The target is glycerol dehydratase from Clostridium, possibly just one domain of it: MINHYLDKPAIVIYKNKDIKNVVDFDELLWGIEEENIPCRVDIKDEKSAEKLAYKAAQDSKLGIGIGIGNDNRLVITHSKLNFGETLFDVDLERDVYILRNLGSNAARIVKGVPLKKYKD

The starting binder is a nanobody: QVQLQESGGGLEQAGDSLRLSCAASGLILSLSLMGWFRQAPGKEREFVAYIEPVSGSTYYTNSVKGRFTISRDNAKNTVYLQMNSLKPEDTAVYYCARAVRVDLVSDEGDYQYWGQGTQVTVSS

A model of the two together, with the target as the first chain:
């Protein structure tokens, strides 16, 4: 009972404190929001996107964690995957519209529905 | 680590069927985007099919749509390619691969782990 606030189902996003690319980040959040899956964002000291994603997935009741690191990577993983295993691992300096589809696809993994195709 | 091993290739006649298998280890298949590629003699390796994590939704290149079916058995950690109505143009080495990117529709560069391939030869 005392932990019901910490039990809210959400995709968890851990973002390194020093990364500056706010505009690209909004596209990720909009992608998740359009799929009607809740998410929460916390700021962390950890620099590695992979470590951030792993921890975020462990803290997510929905089993999906996203890590955004000072290594300029965005990593998405699942709570059932071991450290070093990922669903998606992308370079944040890539095209901004990939981030919106990436957010949508993180949510679609939760929902168990087909992923959005981005480039054919 | 991650290992993929294809099997089931062989010599077939046009119109025949063949099923390829891809035994995977070091990964969770239900959480993996898996694909098949093929390389004909003198050609670049080309996309054939993929199957998505979780949903199992599938996608095919136009030349095989309706004839080939990608599937998986999560309990056996194995991906399959059922190839029906084979044509001489299907002659190639077939590769199984695991993707690591969200935009991995048909680009081999977005697949990180590869099997060694299995030869399929279709005579007329």
């Amino acid at each position: 009972m005392i932990n019901h606030y910490l039990d809210k189902p959400a995709i968890v996003i851990y973002k390194n404190k020093d990364i500056k690319n706010v505009v690209d980040f909004d596209e990720l959040l909009w992608g998740i929001e359009e799929e009607n899956i809740p998410c929460r964002v916390d700021i962390k000291d950890e620099k590695s996107a992979e470590k951030l994603a792993y921890k975020a997935a462990q803290d997510s009741k929905l089993g999906i964690g996203i890590g955004i690191g000072n290594d300029n990577r965005l990593v998405i993983t699942h709570s059932k995957l071991n450290f070093g295993e990922t669903l998606f691992d992308v370079d944040l300096e890539r095209d901004v519209y990939i981030l919106r589809n990436l957010g949508s696809n993180a949510a679609r993994i939760v929902k168990g529905v087909p992923l959005k195709k981005y480039k054919d | 680590q991650v290992q993929l091993q294809e099997s089931g290739g062989g010599l077939e006649q046009a119109g025949d069927s063949l099923r390829l298998s891809c035994a995977a280890s070091g990964l969770i298949l239900s959480l993996s985007l898996m694909g098949w590629f093929r390389q004909a003699p003198g050609k670049e390796r080309e996309f054939v099919a993929y199957i998505e994590p979780v949903s199992g939704s599938t996608y095919y290149t136009n030349s095989v749509k309706g004839r080939f079916t990608i599937s998986r058995d999560n309990a056996k950690n194995t991906v399959y390619l059922q190839m029906n109505s084979l044509k001489p143009e299907d002659t190639a080495v077939y590769y199984c691969a695991r993707a690591v990117r969200v935009d991995l529709v048909s680009d081999e560069g977005d697949y990180q782990y590869w099997g060694q391939g299995t030869q399929v030869t279709v005579s007329s």

The site combines target strands (His78, Leu87 to Val90), helices (Asp95, Ile98, Leu102, Ile109) and loops (Lys80, Leu81, Glu85, Gly112 to Tyr118). The nanobody meets it with its three binding loops, CDR1, CDR2 and CDR3. Numbering is sequential along each chain.

Every structure and binding verdict here is computed, not measured. Each round swaps binder residues in the parent sequence, the best design so far, and is compared with it.

What does Ile28Thr, in CDR1, do to binding?

Prediction: The predicted effect is positive. Ile28 rests against target Lys80, whereas Thr28 rests against target Leu81 and hydrogen-bonds to target Glu85 through both backbone and side chain. A small hydroxyl-bearing residue seems to suit this partly polar loop. Thr28 enters the parent sequence.

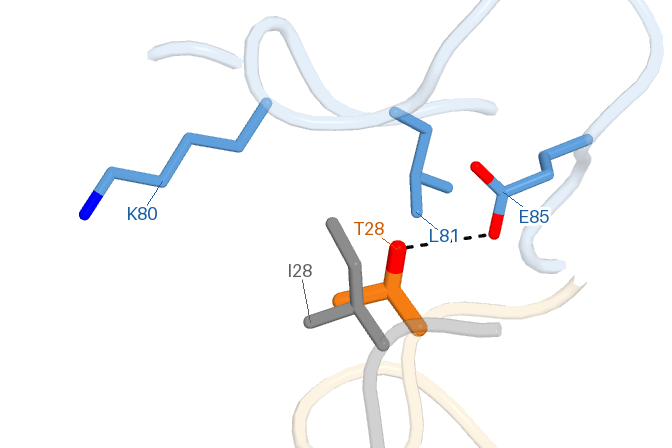
Ile28Thr near target Lys80, Leu81 and Glu85, with the old side chain gray, the new one orange and target residues blue. Only one of the repeated predictions is pictured each time, with dashes for its possible hydrogen bonds; the description keeps to bonds found in a majority of the models.

How does the design fare with Leu31Ile in CDR1 plus Val102Ser and Asp103Val in CDR3?

Prediction: Predicted affinity falls, and the swaps are dropped. Position 31 still touches target His78, Lys80 and Leu81, and position 102 still touches target Phe88. Val103 trades a hydrogen bond to target Tyr97 for contact with target Ile98. Elsewhere, binder Thr28 loses its backbone bond and binder Val54 leaves target Ile109, so the cost may be spread across the interface.

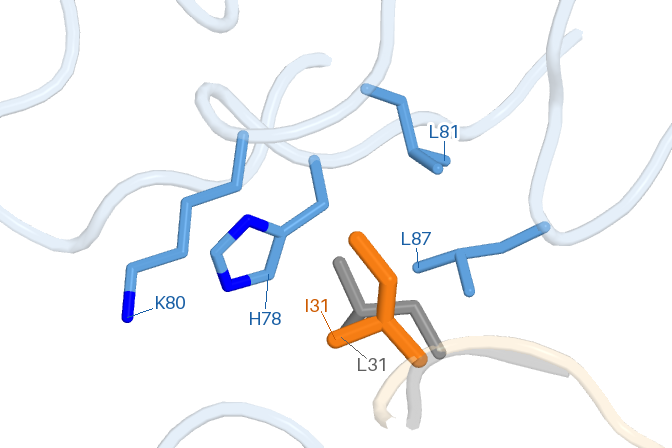
Leu31Ile beside target His78, Lys80 and Leu81.

What follows from Val102Ala, Leu104Asn and Val105Phe, all in CDR3?

Prediction: The trio is predicted to boost binding. Ala102 keeps valine's contact with target Phe88. Positions 104 and 105 previously have no stable partner; now Asn104 grazes target Lys117 and Phe105 lies against target Leu115. The ring plausibly adds hydrophobic contact, though its share cannot be separated. All three join the parent sequence.

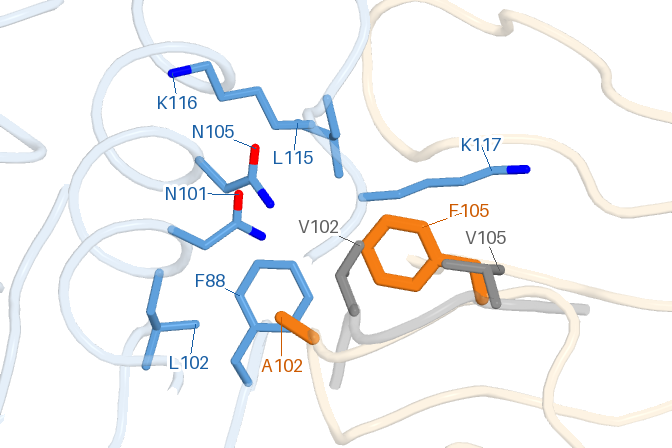
Val102Ala and Val105Phe among target Phe88, Leu102 and Leu115.

What about Leu27Lys and Thr28Leu in CDR1, with Phe105Tyr in CDR3?

Prediction: Predicted affinity falls sharply, so the parent sequence stands. Lys27 turns a faint contact with target Glu85 into a backbone hydrogen bond, and Tyr105 adds a bond to target Asn105 while staying on target Leu115. Leu28, however, touches target Leu81 without either of threonine's bonds to Glu85. That loss is a likely contributor, given the first round.

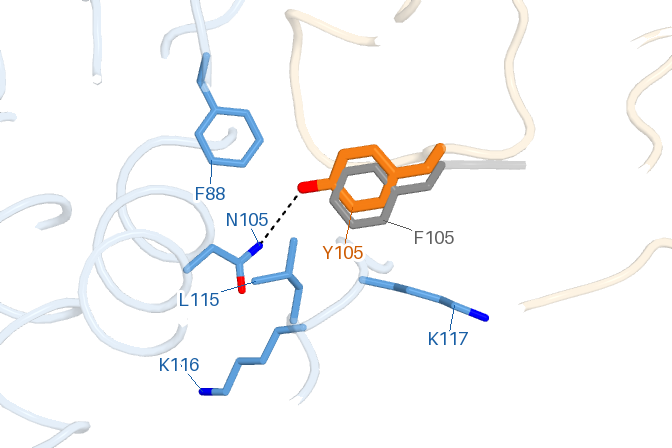
Phe105Tyr near target Phe88, Asn105 and Leu115.

How do Pro53Lys in CDR2 and Val100Arg and Asp103Tyr in CDR3 play out?

Prediction: They are predicted to be strongly deleterious and are discarded; the model cannot place the variant reliably. In the parent sequence, Pro53 sits on target Ile109 and Leu115, Val100 pairs backbones with target Asp89, and Asp103 engages target Tyr97, Ile98 and Tyr118. Each replacement is larger, so crowding is possible, as is a poor fit for charged lysine on a hydrophobic patch.

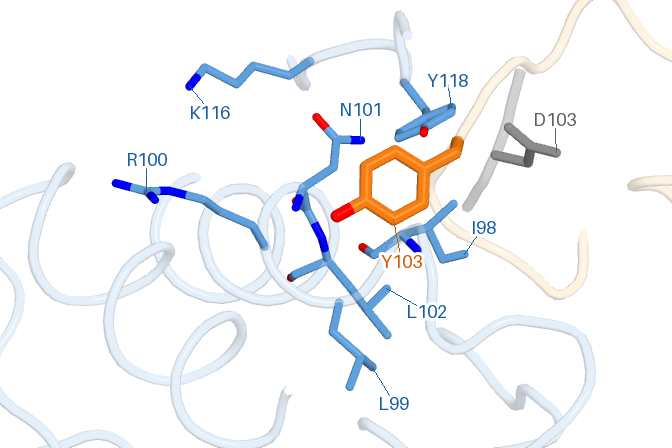
Asp103Tyr laid onto the earlier design's pose, near target Ile98, Leu102 and Tyr118.

What happens with one swap per loop, Leu27Arg, Val54Trp and Ala102Tyr?

Prediction: The predicted effect is strongly negative, with no trustworthy binding arrangement, and nothing is kept. Leu27 only brushes target Glu85, but Val54 and Ala102 fit against target Ile109 and Phe88, respectively. Large rings may not find room in those two places.

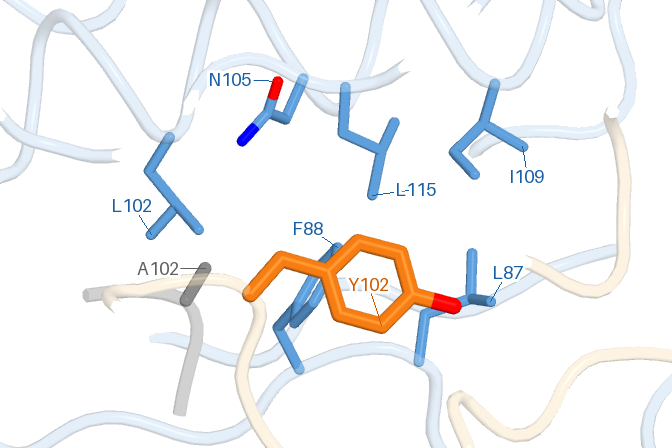
Ala102Tyr overlaid on the earlier design's pose, among target Phe88, Leu102 and Leu115.

Where do Tyr59Asn in CDR2 and Arg98Leu and Arg101His in CDR3 lead?

Prediction: This set is predicted to diminish binding greatly and is rejected, its placement on the target left uncertain. Tyr59 skims target Pro114 and Lys117, Arg98 hydrogen-bonds to the backbone of target Thr86, and Arg101 forms a salt bridge with target Asp95. Leucine cannot supply a side-chain hydrogen bond, but this round cannot identify which change matters.

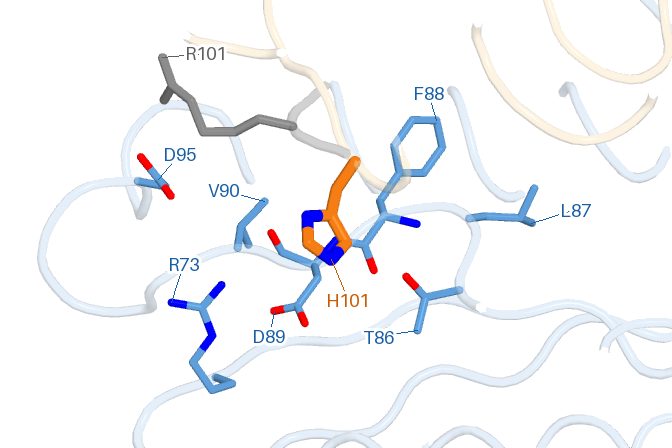
Arg101His laid onto the earlier design's pose, near target Phe88, Asp89 and Asp95.

What is the effect of Arg101Gly alone, in CDR3?

Prediction: It is predicted to be neutral, and the parent sequence is retained. Arg101 is attracted to target Asp95 but also lies near the positive target Arg94. Glycine gives up both interactions and just grazes target Phe88. Attraction and repulsion may roughly cancel, leaving the salt bridge worth little overall.

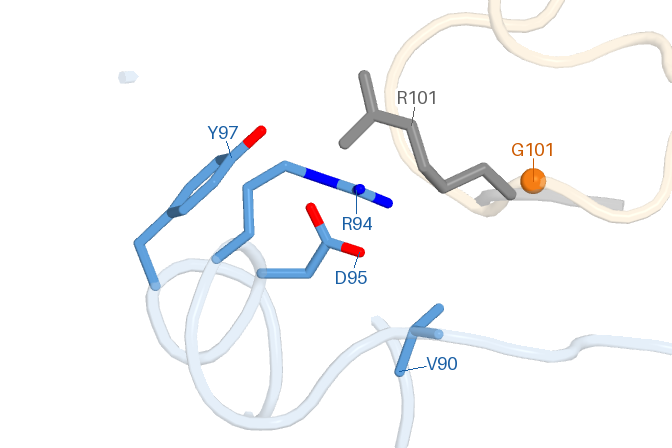
Arg101Gly near target Arg94 and Asp95.

What comes of pairing Leu27Trp in CDR1 with Ala99Pro in CDR3?

Prediction: The pair is predicted to diminish binding and is set aside. Trp27 makes fuller contact with target Glu85 than leucine does, while Pro99, like alanine, hardly reaches target Leu87. Binder Phe105 gains target Phe88, but binder Val54 loses target Ile109. Proline may constrain CDR3 awkwardly; the contacts alone give no clear explanation.

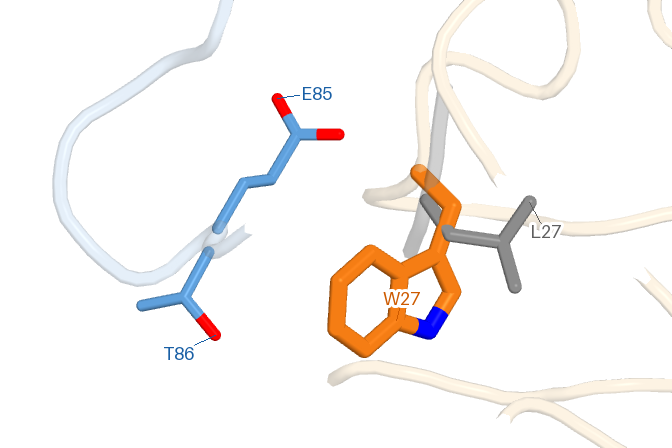
Leu27Trp beside target Glu85 and Thr86.

How does the single CDR2 swap Glu52Leu perform?

Prediction: Predicted affinity falls, so Glu52 stays. Both side chains lie against target Pro114 and Leu115, but only glutamate can accept a hydrogen bond from the Leu115 backbone. Neighboring contacts shuffle, with gains and losses. Even a hydrophobic-looking loop can apparently reward a polar partner for its exposed backbone.

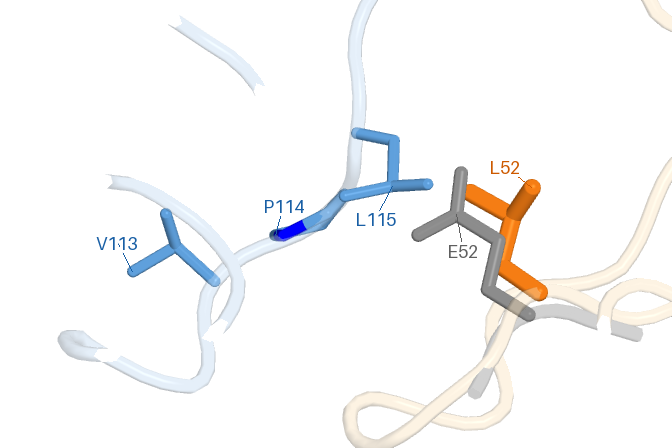
Glu52Leu against target Val113, Pro114 and Leu115.

What do Ala99Phe and Asp103Gly do together in CDR3?

Prediction: They are predicted to be beneficial, and both enter the parent sequence. Ala99 scarcely touches target Leu87, whereas Phe99 settles against target Phe88, which binder Ala102 now leaves. Gly103 surrenders aspartate's hydrogen bonds to target Tyr97 and Tyr118, keeping only light contact with target Ile98 and Tyr118. Aromatic contact, greater loop freedom or both may outweigh those bonds.

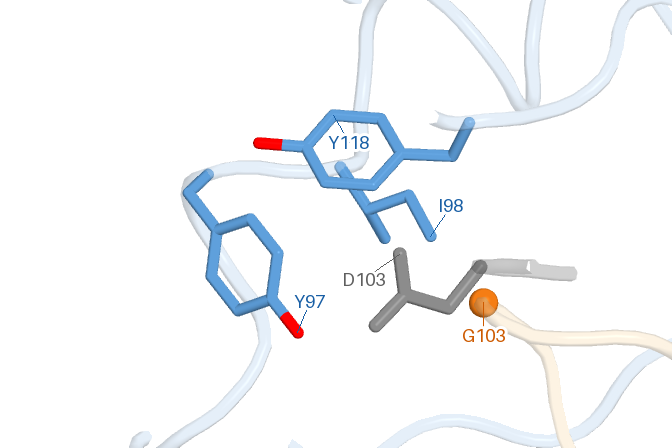
Asp103Gly near target Tyr97, Ile98 and Tyr118.

How about Ser55Thr and Ser57Asn in CDR2, with Arg101Leu in CDR3?

Prediction: The predicted effect is strongly negative, and none is carried forward. Thr55 keeps serine's contact with target Val113, but Asn57 loosens the contact with target Pro114. Leu101 loses the salt bridge and a backbone bond to target Asp89. Since glycine does without the bridge, the lost backbone bond and looser CDR2 fit are likelier causes.

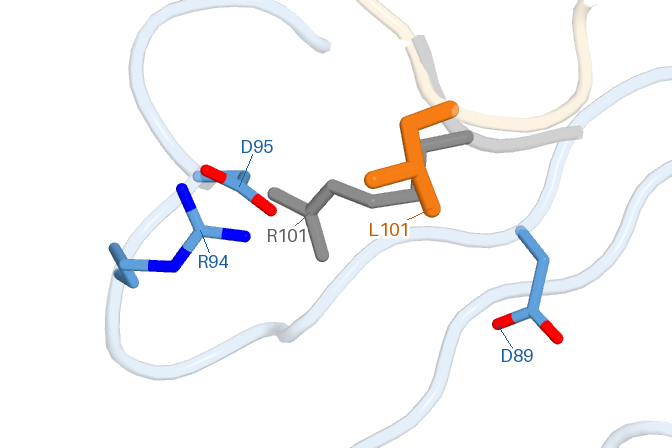
Arg101Leu near target Asp89, Arg94 and Asp95.

What happens when Arg101Gly is combined with Ser106Thr in CDR3?

Prediction: Predicted affinity is about level, and the parent sequence is unchanged. Gly101 sheds arginine's charged interactions but preserves the backbone bond to target Asp89. Neither serine nor threonine at 106 makes lasting contact. Again, the arginine side chain looks dispensable.

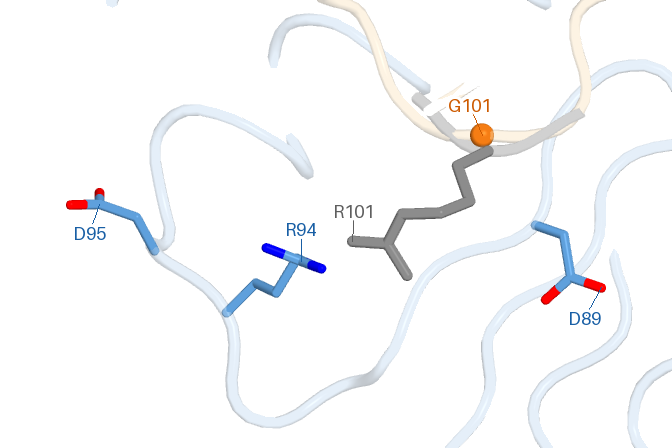
Arg101Gly beside target Asp89, Arg94 and Asp95.

What results from Glu52Leu in CDR2 alongside Ala102Leu in CDR3?

Prediction: Predicted affinity drops steeply, no dependable complex emerges, and the pair is dropped. Leu52 cannot make glutamate's bond to target Leu115, a swap already unfavorable alone. Binder Ala102 nestles against target Leu102, where a longer side chain could add crowding.

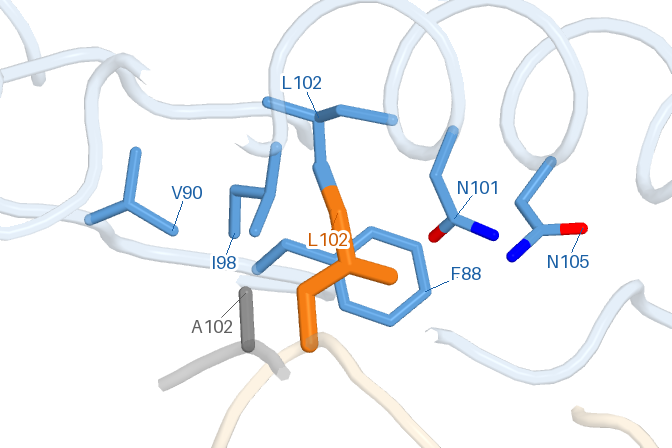
Ala102Leu among target Phe88, Ile98 and Leu102.

How does the design respond to Leu27Asn, Glu52Leu and Arg101Asn, one in each loop?

Prediction: The combination is predicted to be highly deleterious and is not kept; how it would dock is unresolved. It replaces Leu27, which lightly touches target Glu85, and Arg101, which engages target Asp89 and Asp95. It also removes the Glu52 bond to target Leu115. That probably contributes, but the contacts do not explain the size of the drop.

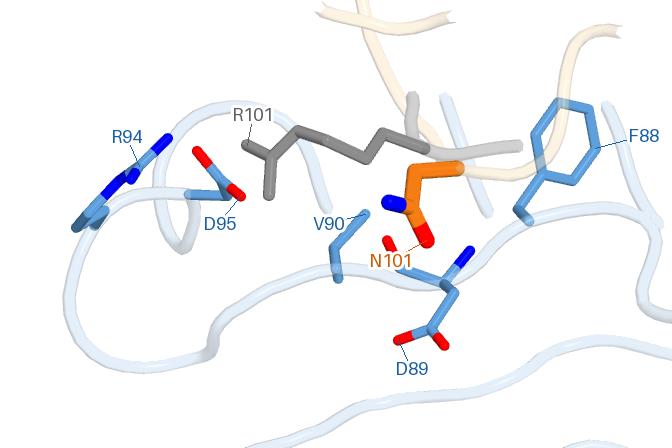
Arg101Asn overlaid on the earlier design's pose, near target Asp89, Arg94 and Asp95.

What do Val54Ile in CDR2 and Ala102Val and Gly103Asp in CDR3 bring?

Prediction: They are predicted to diminish binding substantially, and the parent sequence stands. Ile54 stays on target Ile109, though binder Pro53 loses it. Val102 extends alanine's contact with target Leu102 to target Val90, Asp95 and Ile98, and Asp103 replaces glycine's light contacts with a bond to target Tyr97. Despite these added contacts, the extra bulk may seat the loop less well.

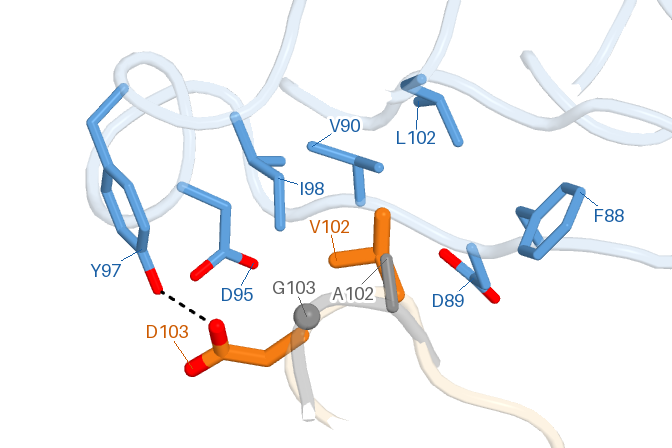
Ala102Val and Gly103Asp near target Asp95, Tyr97, Ile98 and Leu102.

The best design comes from round 11 and carries Ile28Thr, Ala99Phe, Val102Ala, Asp103Gly, Leu104Asn and Val105Phe. Its predicted binding is far better than that of the starting nanobody, and its interface is modelled with confidence.

The final sequence is: QVQLQESGGGLEQAGDSLRLSCAASGLTLSLSLMGWFRQAPGKEREFVAYIEPVSGSTYYTNSVKGRFTISRDNAKNTVYLQMNSLKPEDTAVYYCARFVRAGNFSDEGDYQYWGQGTQVTVSS

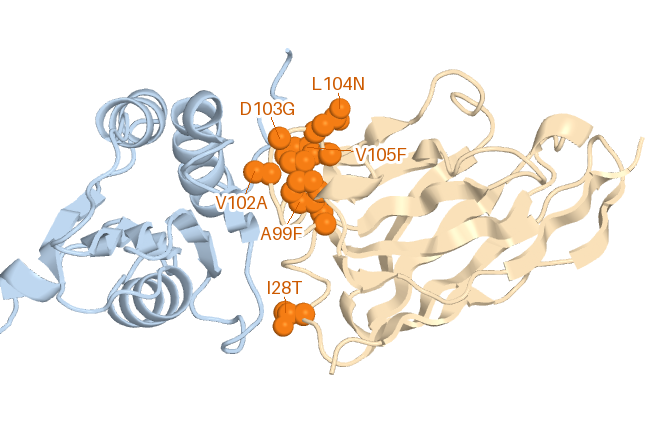
The whole final complex, with the target pale blue, the binder pale orange and side chains that differ from the start as orange spheres.

For this target, the predictions favor polar anchors around a hydrophobic center. The clearest preferences, each tested alone, are binder Thr28 bonding to target Glu85 and binder Glu52 bonding to the backbone of target Leu115. Binder Leu31 covers target His78, Lys80 and Leu81, while compact residues at binder positions 53, 54, 55 and 57 follow target Ile109, Val113 and Pro114.

In CDR3, the favored design puts phenylalanines at 99 and 105 against target Phe88, with Phe105 also reaching target Leu115, and small residues at 102 and 103, although these preferences come from grouped swaps. Binder Arg98 bonds to the backbone of target Thr86, and binder positions 100 and 101 pair backbones with target Asp89; arginine and glycine serve about equally at 101.

The predictions argue against purely hydrophobic side chains at binder positions 28 and 52 and, less firmly, against added bulk at 53, 54, 102 and 103. They also caution against choosing a swap merely because it adds contacts.